The target is a (2Fe-2S)-binding protein from Pseudomonadota.

Target sequence: MPEKTYICRVDEIETGSAFIAKIRSLSVGVFRIGDSFHALLNVCPHRGAPLCEGPQCGTTAPVEEAQFIYHRENEIVRCAWHGWEFDIKSGAALVDPSVRARTFPVTVEAGSIYVTA

Starting binder sequence: MSEKDKEFSRKILLLIRELHNEGYSAKQIVKILKKLLKSPEDVENLIMYYLFVEDEPFTTKQEDMIEEVLKLLSKEYGIEGFYKRMFQ

All structures and outcomes described here were computed, with each predicted complex judged at its interface, and none was measured.

## Variant 1: positions 50, 58 and 67

The binder received three substitutions: tyrosine 50 to phenylalanine, phenylalanine 58 to methionine and glutamate 67 to glutamine. Tyr50 and Phe58 had made backbone hydrogen bonds to the target's Arg102 and Met1, respectively. Glu67 had formed a salt bridge with target Arg24 and hydrogen bonds with Ser25.

The result was a large predicted loss against the starting design. No reliable binding arrangement emerged, and the three substitutions could not be assessed separately.

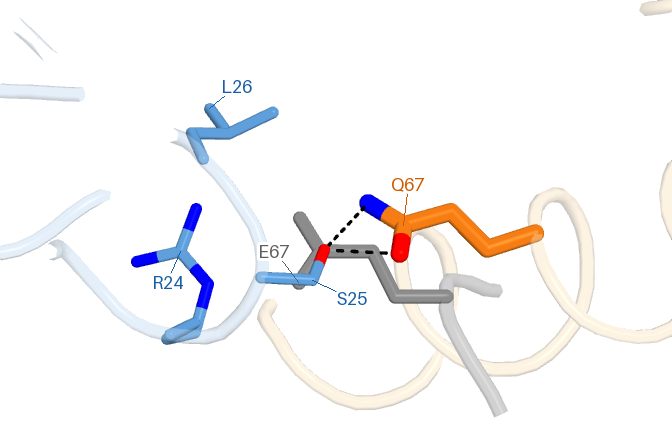
Binder glutamate 67 to glutamine beside target Arg24, Ser25 and Leu26, with the old side chain gray, the new one orange and target residues blue. These views use one predicted model apiece and draw its polar contacts as dashes; the text follows the consensus of the predictions, so the two can differ.

## Variant 2: position 87

Phenylalanine 87 to histidine altered a helix 5 residue that lay against the target's Ser25 and Leu26 and hydrogen-bonded through its backbone to Lys22.

The calculation strongly disfavored it and could not place the binder with confidence. A smaller, more polar ring probably made a poorer partner for Leu26.

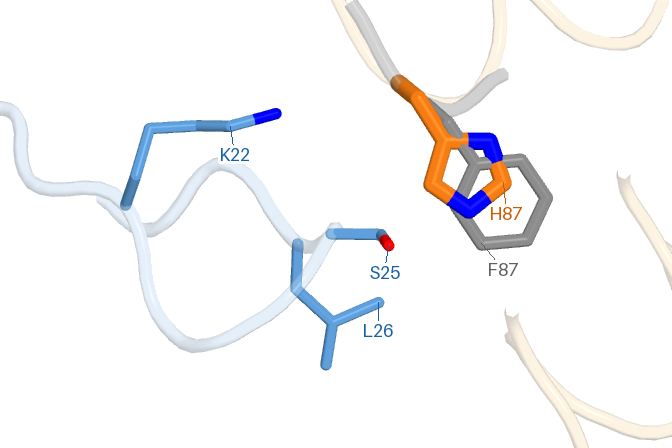
Phenylalanine 87 to histidine, overlaid on the earlier pose, with target Lys22, Ser25 and Leu26.

## Variant 3: positions 52, 64 and 87

This variant combined phenylalanine 52 to lysine, aspartate 64 to tyrosine and phenylalanine 87 to valine. Phe52 had nestled against the target's Leu41, Val43, Pro45 and Arg102, Asp64 against Arg24, and Phe87 against Ser25 and Leu26.

It underperformed badly in silico, leaving the docking uncertain. A charge on the largely nonpolar patch under position 52 was a plausible cause, but the other substitutions may also have contributed.

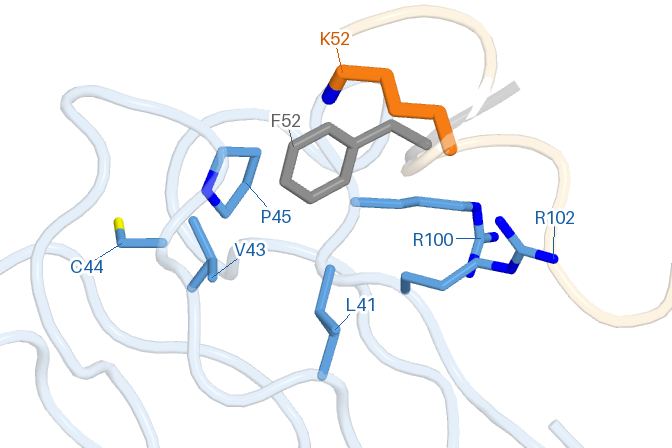
Phenylalanine 52 to lysine, overlaid on the earlier pose, with target residues including Leu41, Val43, Pro45 and Arg102.

## Variant 4: position 88

Glutamine 88 to glutamate changed the binder's last residue, which had touched target Pro50 and hydrogen-bonded to the backbone of Asn42.

This was computed to be highly unfavorable, with no dependable pose. Glutamate lacks glutamine's hydrogen-bond donor and adds charge beside the terminal carboxylate, either of which might have mattered.

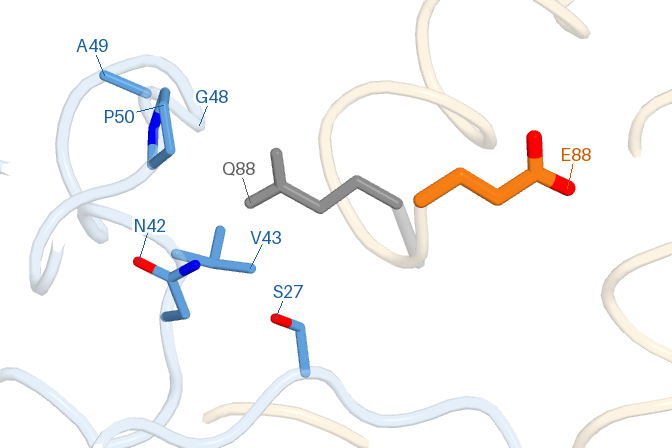
Glutamine 88 to glutamate, with target residues including Asn42, Val43 and Pro50.

## Variant 5: position 67

Here glutamate 67 to glutamine was tested alone, at the helix 4 residue that engaged the target's Arg24 and Ser25.

A large predicted loss followed, again without a trustworthy complex. Glutamine keeps roughly the same shape but cannot form a salt bridge, suggesting that the charge mattered. This substitution could by itself have accounted for variant 1.

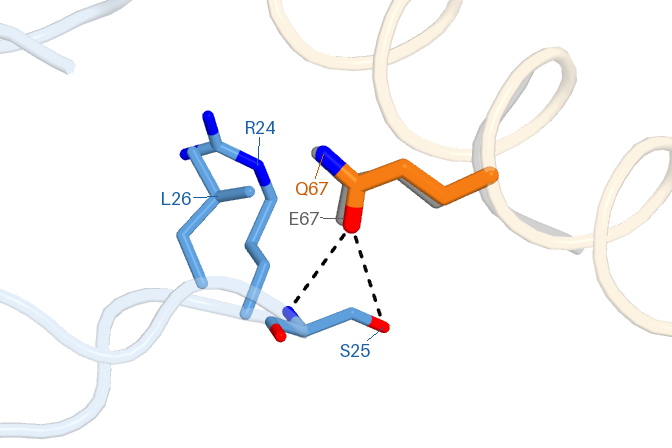
Glutamate 67 to glutamine, with target Arg24, Ser25 and Leu26.

## Variant 6: position 22

Glutamate 22 to glutamine fell in helix 1, where the binder residue had no consistent contact with the target.

The variant was disfavored by the calculation. Gln22 also stayed clear of the target, so the contacts did not explain the loss.

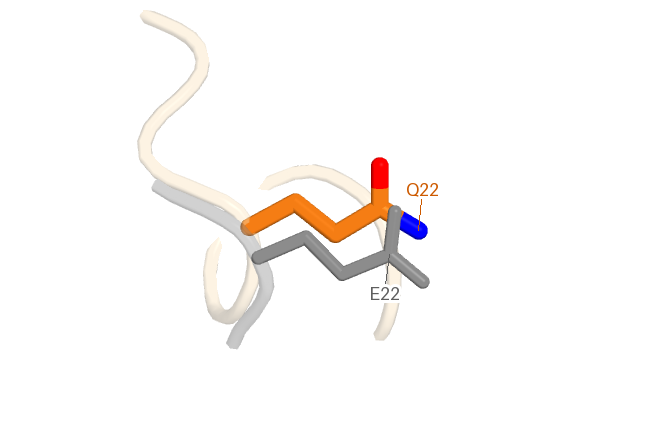
Binder glutamate 22 to glutamine, with no target residue near enough to draw.

## Variant 7: position 58

Phenylalanine 58 to isoleucine affected the loop before helix 4, where the backbones of Phe58 and target Met1 shared a hydrogen bond.

It fell far short in silico, and the binder's placement became unreliable. Any effect on that bond would have been indirect; perhaps isoleucine, which branches close to the backbone, distorted the loop.

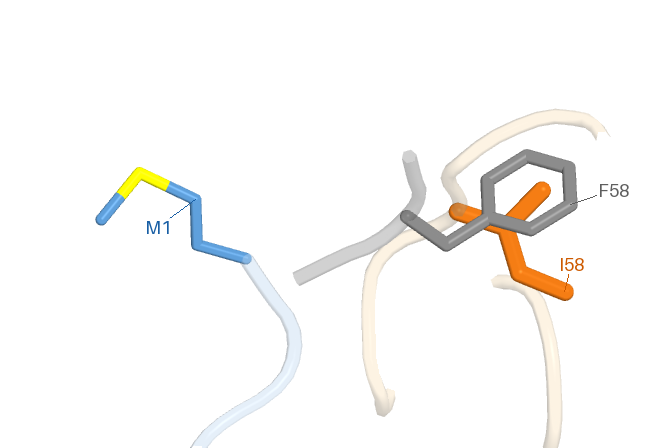
Phenylalanine 58 to isoleucine, with target Met1.

## Variant 8: position 64

Aspartate 64 to threonine replaced a helix 4 side chain that rested against target Arg24.

This brought a predicted gain, and the variant replaced the starting sequence as the working design. Thr64 only grazed Arg24, and the Phe58 backbone bond to Met1 disappeared, so the contacts offered no explanation. Aspartate is poorly suited to the middle of a helix, and removing it may have helped.

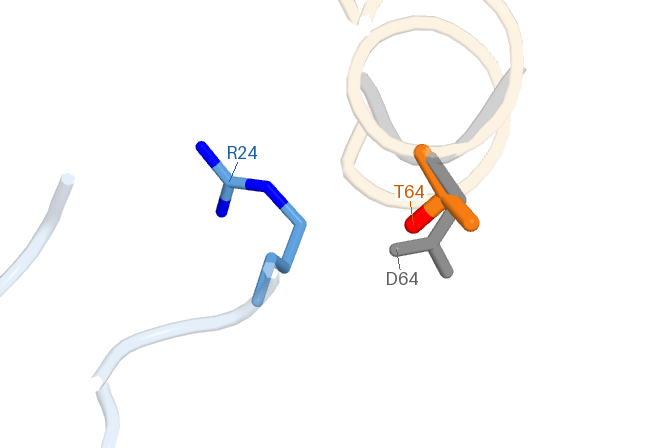
Aspartate 64 to threonine, with target Arg24.

## Variant 9: position 66

Isoleucine 66 to valine shortened a helix 4 residue that made no lasting contact with the target.

The substitution was computed to be favorable and joined Thr64 in the working design. Val66 remained off the interface. The Phe58 bond to Met1 returned, while the salt bridges from binder Glu54 to target Arg102 and from binder Glu63 to target Arg24 were lost. A small shift in the binder's internal packing may have been responsible.

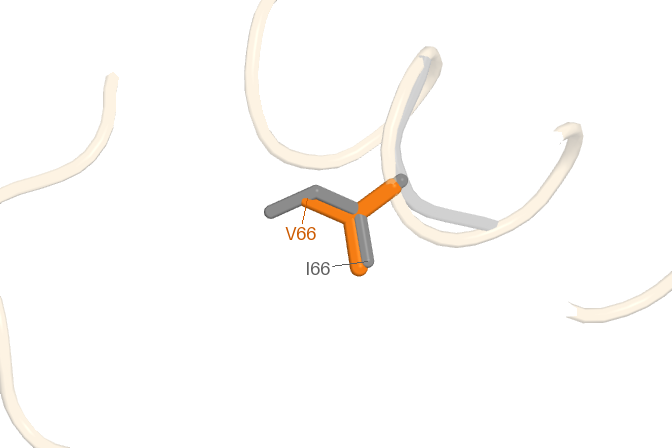
Isoleucine 66 to valine, with no target residue near enough to draw.

## Variant 10: positions 3, 63 and 64

The substitutions were glutamate 3 to lysine, glutamate 63 to leucine and threonine 64 to glutamate. The binder's Glu3 had no regular target partner, Glu63 leaned on target Arg24, and Thr64 brushed the same arginine.

The variant outperformed the working design in silico, and all three were carried forward. Leu63 contacted both Pro2 and Arg24, Glu64 settled against Arg24, and Lys3 stayed away from the target. Elsewhere, binder Glu54 came to rest on Arg102 and the Phe58 bond was lost again. Leucine plausibly suited the proline ring and the arginine's hydrocarbon stem, though no substitution could be credited individually.

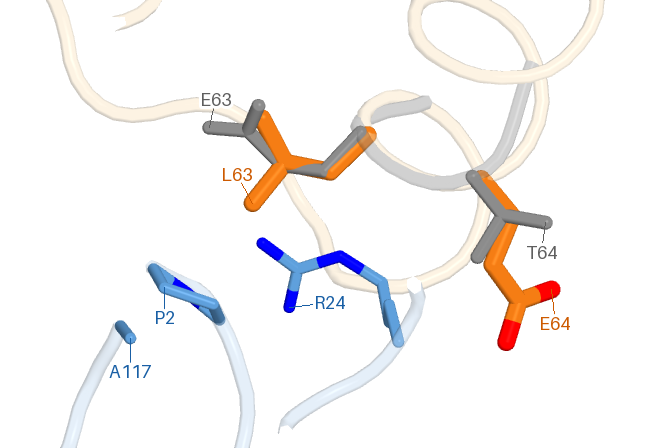
Glutamate 63 to leucine and threonine 64 to glutamate, with target Pro2, Arg24 and Ala117.

## Variant 11: position 51

Leucine 51 to tyrosine enlarged a helix 3 residue that sat against target Leu41 and made a backbone hydrogen bond to Arg102.

The calculation heavily disfavored it. Tyr51 kept both interactions and also reached Leu26 and Val43, but binder Arg85 lost its hydrogen bond to target Arg47, Glu54 left Arg102, and Glu67 fitted less closely against Ser25. The bulky ring probably displaced the surrounding interface.

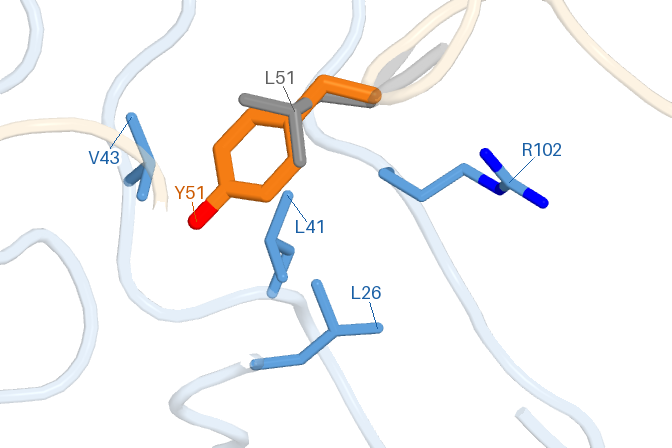
Leucine 51 to tyrosine, with target Leu26, Leu41, Val43 and Arg102.

## Variant 12: positions 54, 67 and 85

Glutamate 54 to lysine, glutamate 67 to aspartate and arginine 85 to proline came together. Glu54 had contacted the target's Arg102, and Glu67 its Arg24 and Ser25. Arg85 had lain against Gly48 and Trp81 while hydrogen-bonding to the Arg47 backbone.

The predicted loss was large, and no convincing pose remained. Each substitution was suspect: lysine put like charges together, aspartate shortened the reach to Arg24, and proline could have disrupted helix 5.

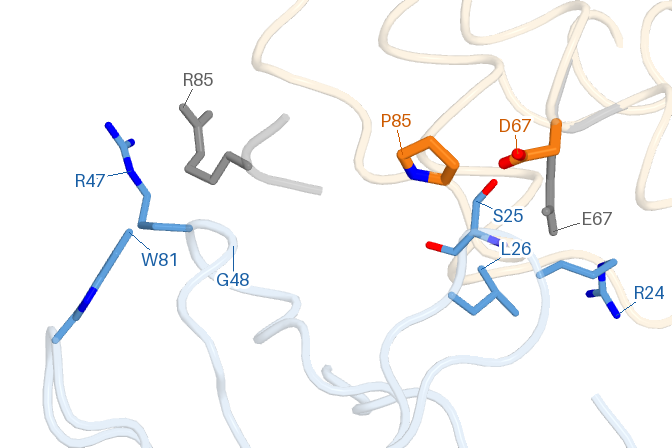
Glutamate 67 to aspartate and arginine 85 to proline, overlaid on the earlier pose, with target residues including Arg24, Ser25, Arg47 and Trp81.

## Variant 13: positions 52, 60 and 67

This variant carried phenylalanine 52 to tryptophan, threonine 60 to aspartate and glutamate 67 to glutamine. Phe52 had covered the target patch around Val43, Thr60 had hydrogen-bonded to the backbone of target Glu3, and Glu67 had paired with Arg24.

The combination was computed to be very unfavorable, without a well-defined complex. Because Gln67 alone had been so costly earlier, little could be learned about Trp52 or Asp60.

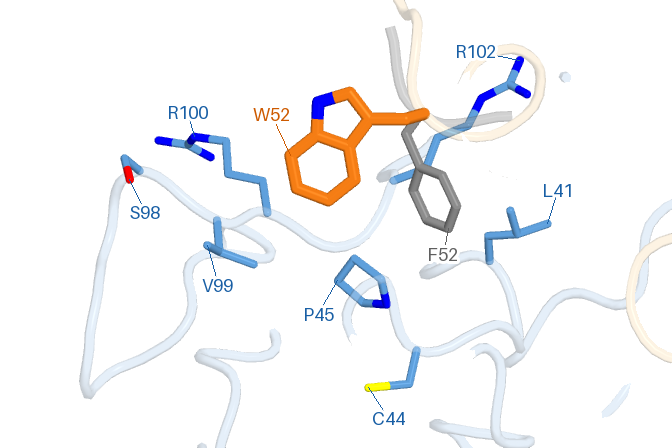
Phenylalanine 52 to tryptophan, with target residues including Leu41, Pro45 and Arg102.

## Variant 14: position 51

Leucine 51 to serine put a small polar group at the residue that met the target's Leu41 and Arg102.

It underperformed by a wide margin in silico. Ser51 retained the backbone bond to Arg102 but no longer reached Leu41. Binder Glu54 gained a hydrogen bond to the target's Thr103 backbone, while Arg85 let go of Arg47 and Trp81, and Met86 of Gly48. Together with the tyrosine result, this suggested a need for a medium-sized hydrophobic side chain.

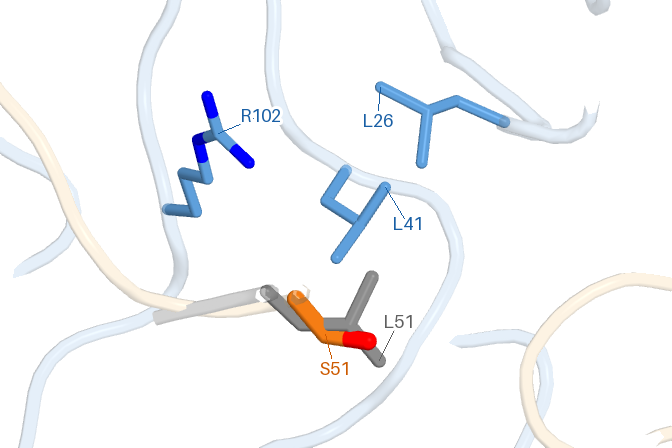
Leucine 51 to serine, with target Leu26, Leu41 and Arg102.

## Variant 15: position 67

Glutamate 67 to phenylalanine placed an aromatic ring at the site of the salt bridge to target Arg24 and the hydrogen bonds to Ser25.

The outcome was a large predicted loss. Phe67 merely rested on Ser25. Binder Tyr50 gained a hydrogen bond to that serine, but Phe87 lost contact with Lys22 and Leu26. As with glutamine, the missing charge was a likely cause.

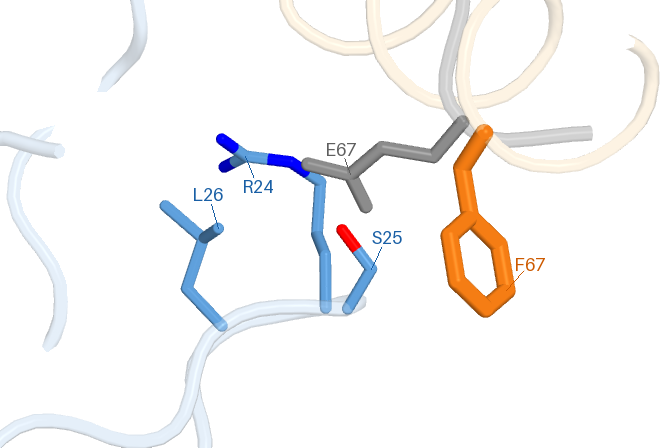
Glutamate 67 to phenylalanine, with target Arg24, Ser25 and Leu26.

## Variant 16: position 58

Phenylalanine 58 to leucine changed a loop residue that by now only skimmed the target's Met1 and Pro2.

The substitution was computed to be about neutral and was not kept. Leu58 was equally peripheral. Binder Pro57 gained a backbone bond to Met1, and Glu54 exchanged its packing against Arg102 for a backbone hydrogen bond. Leucine branches farther out than isoleucine and may have suited the loop better, although the two were tested in different backgrounds.

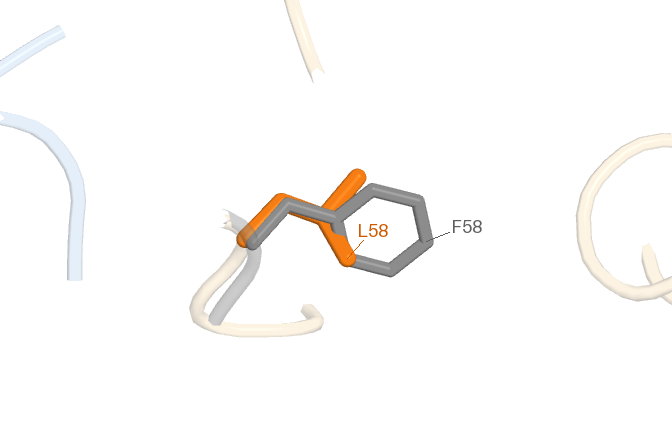
Phenylalanine 58 to leucine, with no target residue near enough to draw.

## The final design and the target's preferences

Variant 10 was the best overall, with a confidently modelled interface and a large predicted gain over the start. It carried Lys3, Leu63, Glu64 and Val66.

Final binder sequence: MSKKDKEFSRKILLLIRELHNEGYSAKQIVKILKKLLKSPEDVENLIMYYLFVEDEPFTTKQLEMVEEVLKLLSKEYGIEGFYKRMFQ

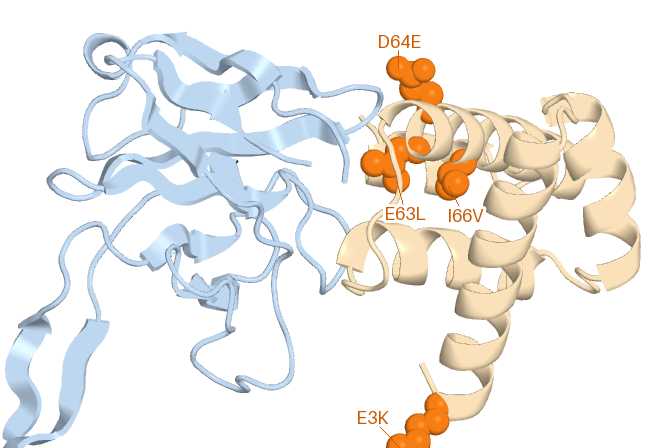
The final complex, with the target pale blue, the binder pale orange and the side chains that differ from the start as orange spheres.

The predictions most clearly favored glutamate at binder position 67, facing target Arg24 and Ser25. Nearby, they favored Leu63 against Pro2 and Arg24 with Glu64 beside it, though these were only tested as part of a group. Against the target's nonpolar residues, they favored leucine at 51 for Leu41 and phenylalanine at 87 for Leu26. Phe52, over Leu41, Val43 and Pro45, and Arg85, at Arg47 and Trp81, also carried the modelled interface, but neither was varied alone.

The calculations argued against removing the charge at 67, tyrosine or serine at 51, histidine at 87, glutamate at 88 and isoleucine at 58. Extra contacts at one residue did not ensure a predicted gain, and positions 22 and 66 showed that residues away from the target could move the result in either direction.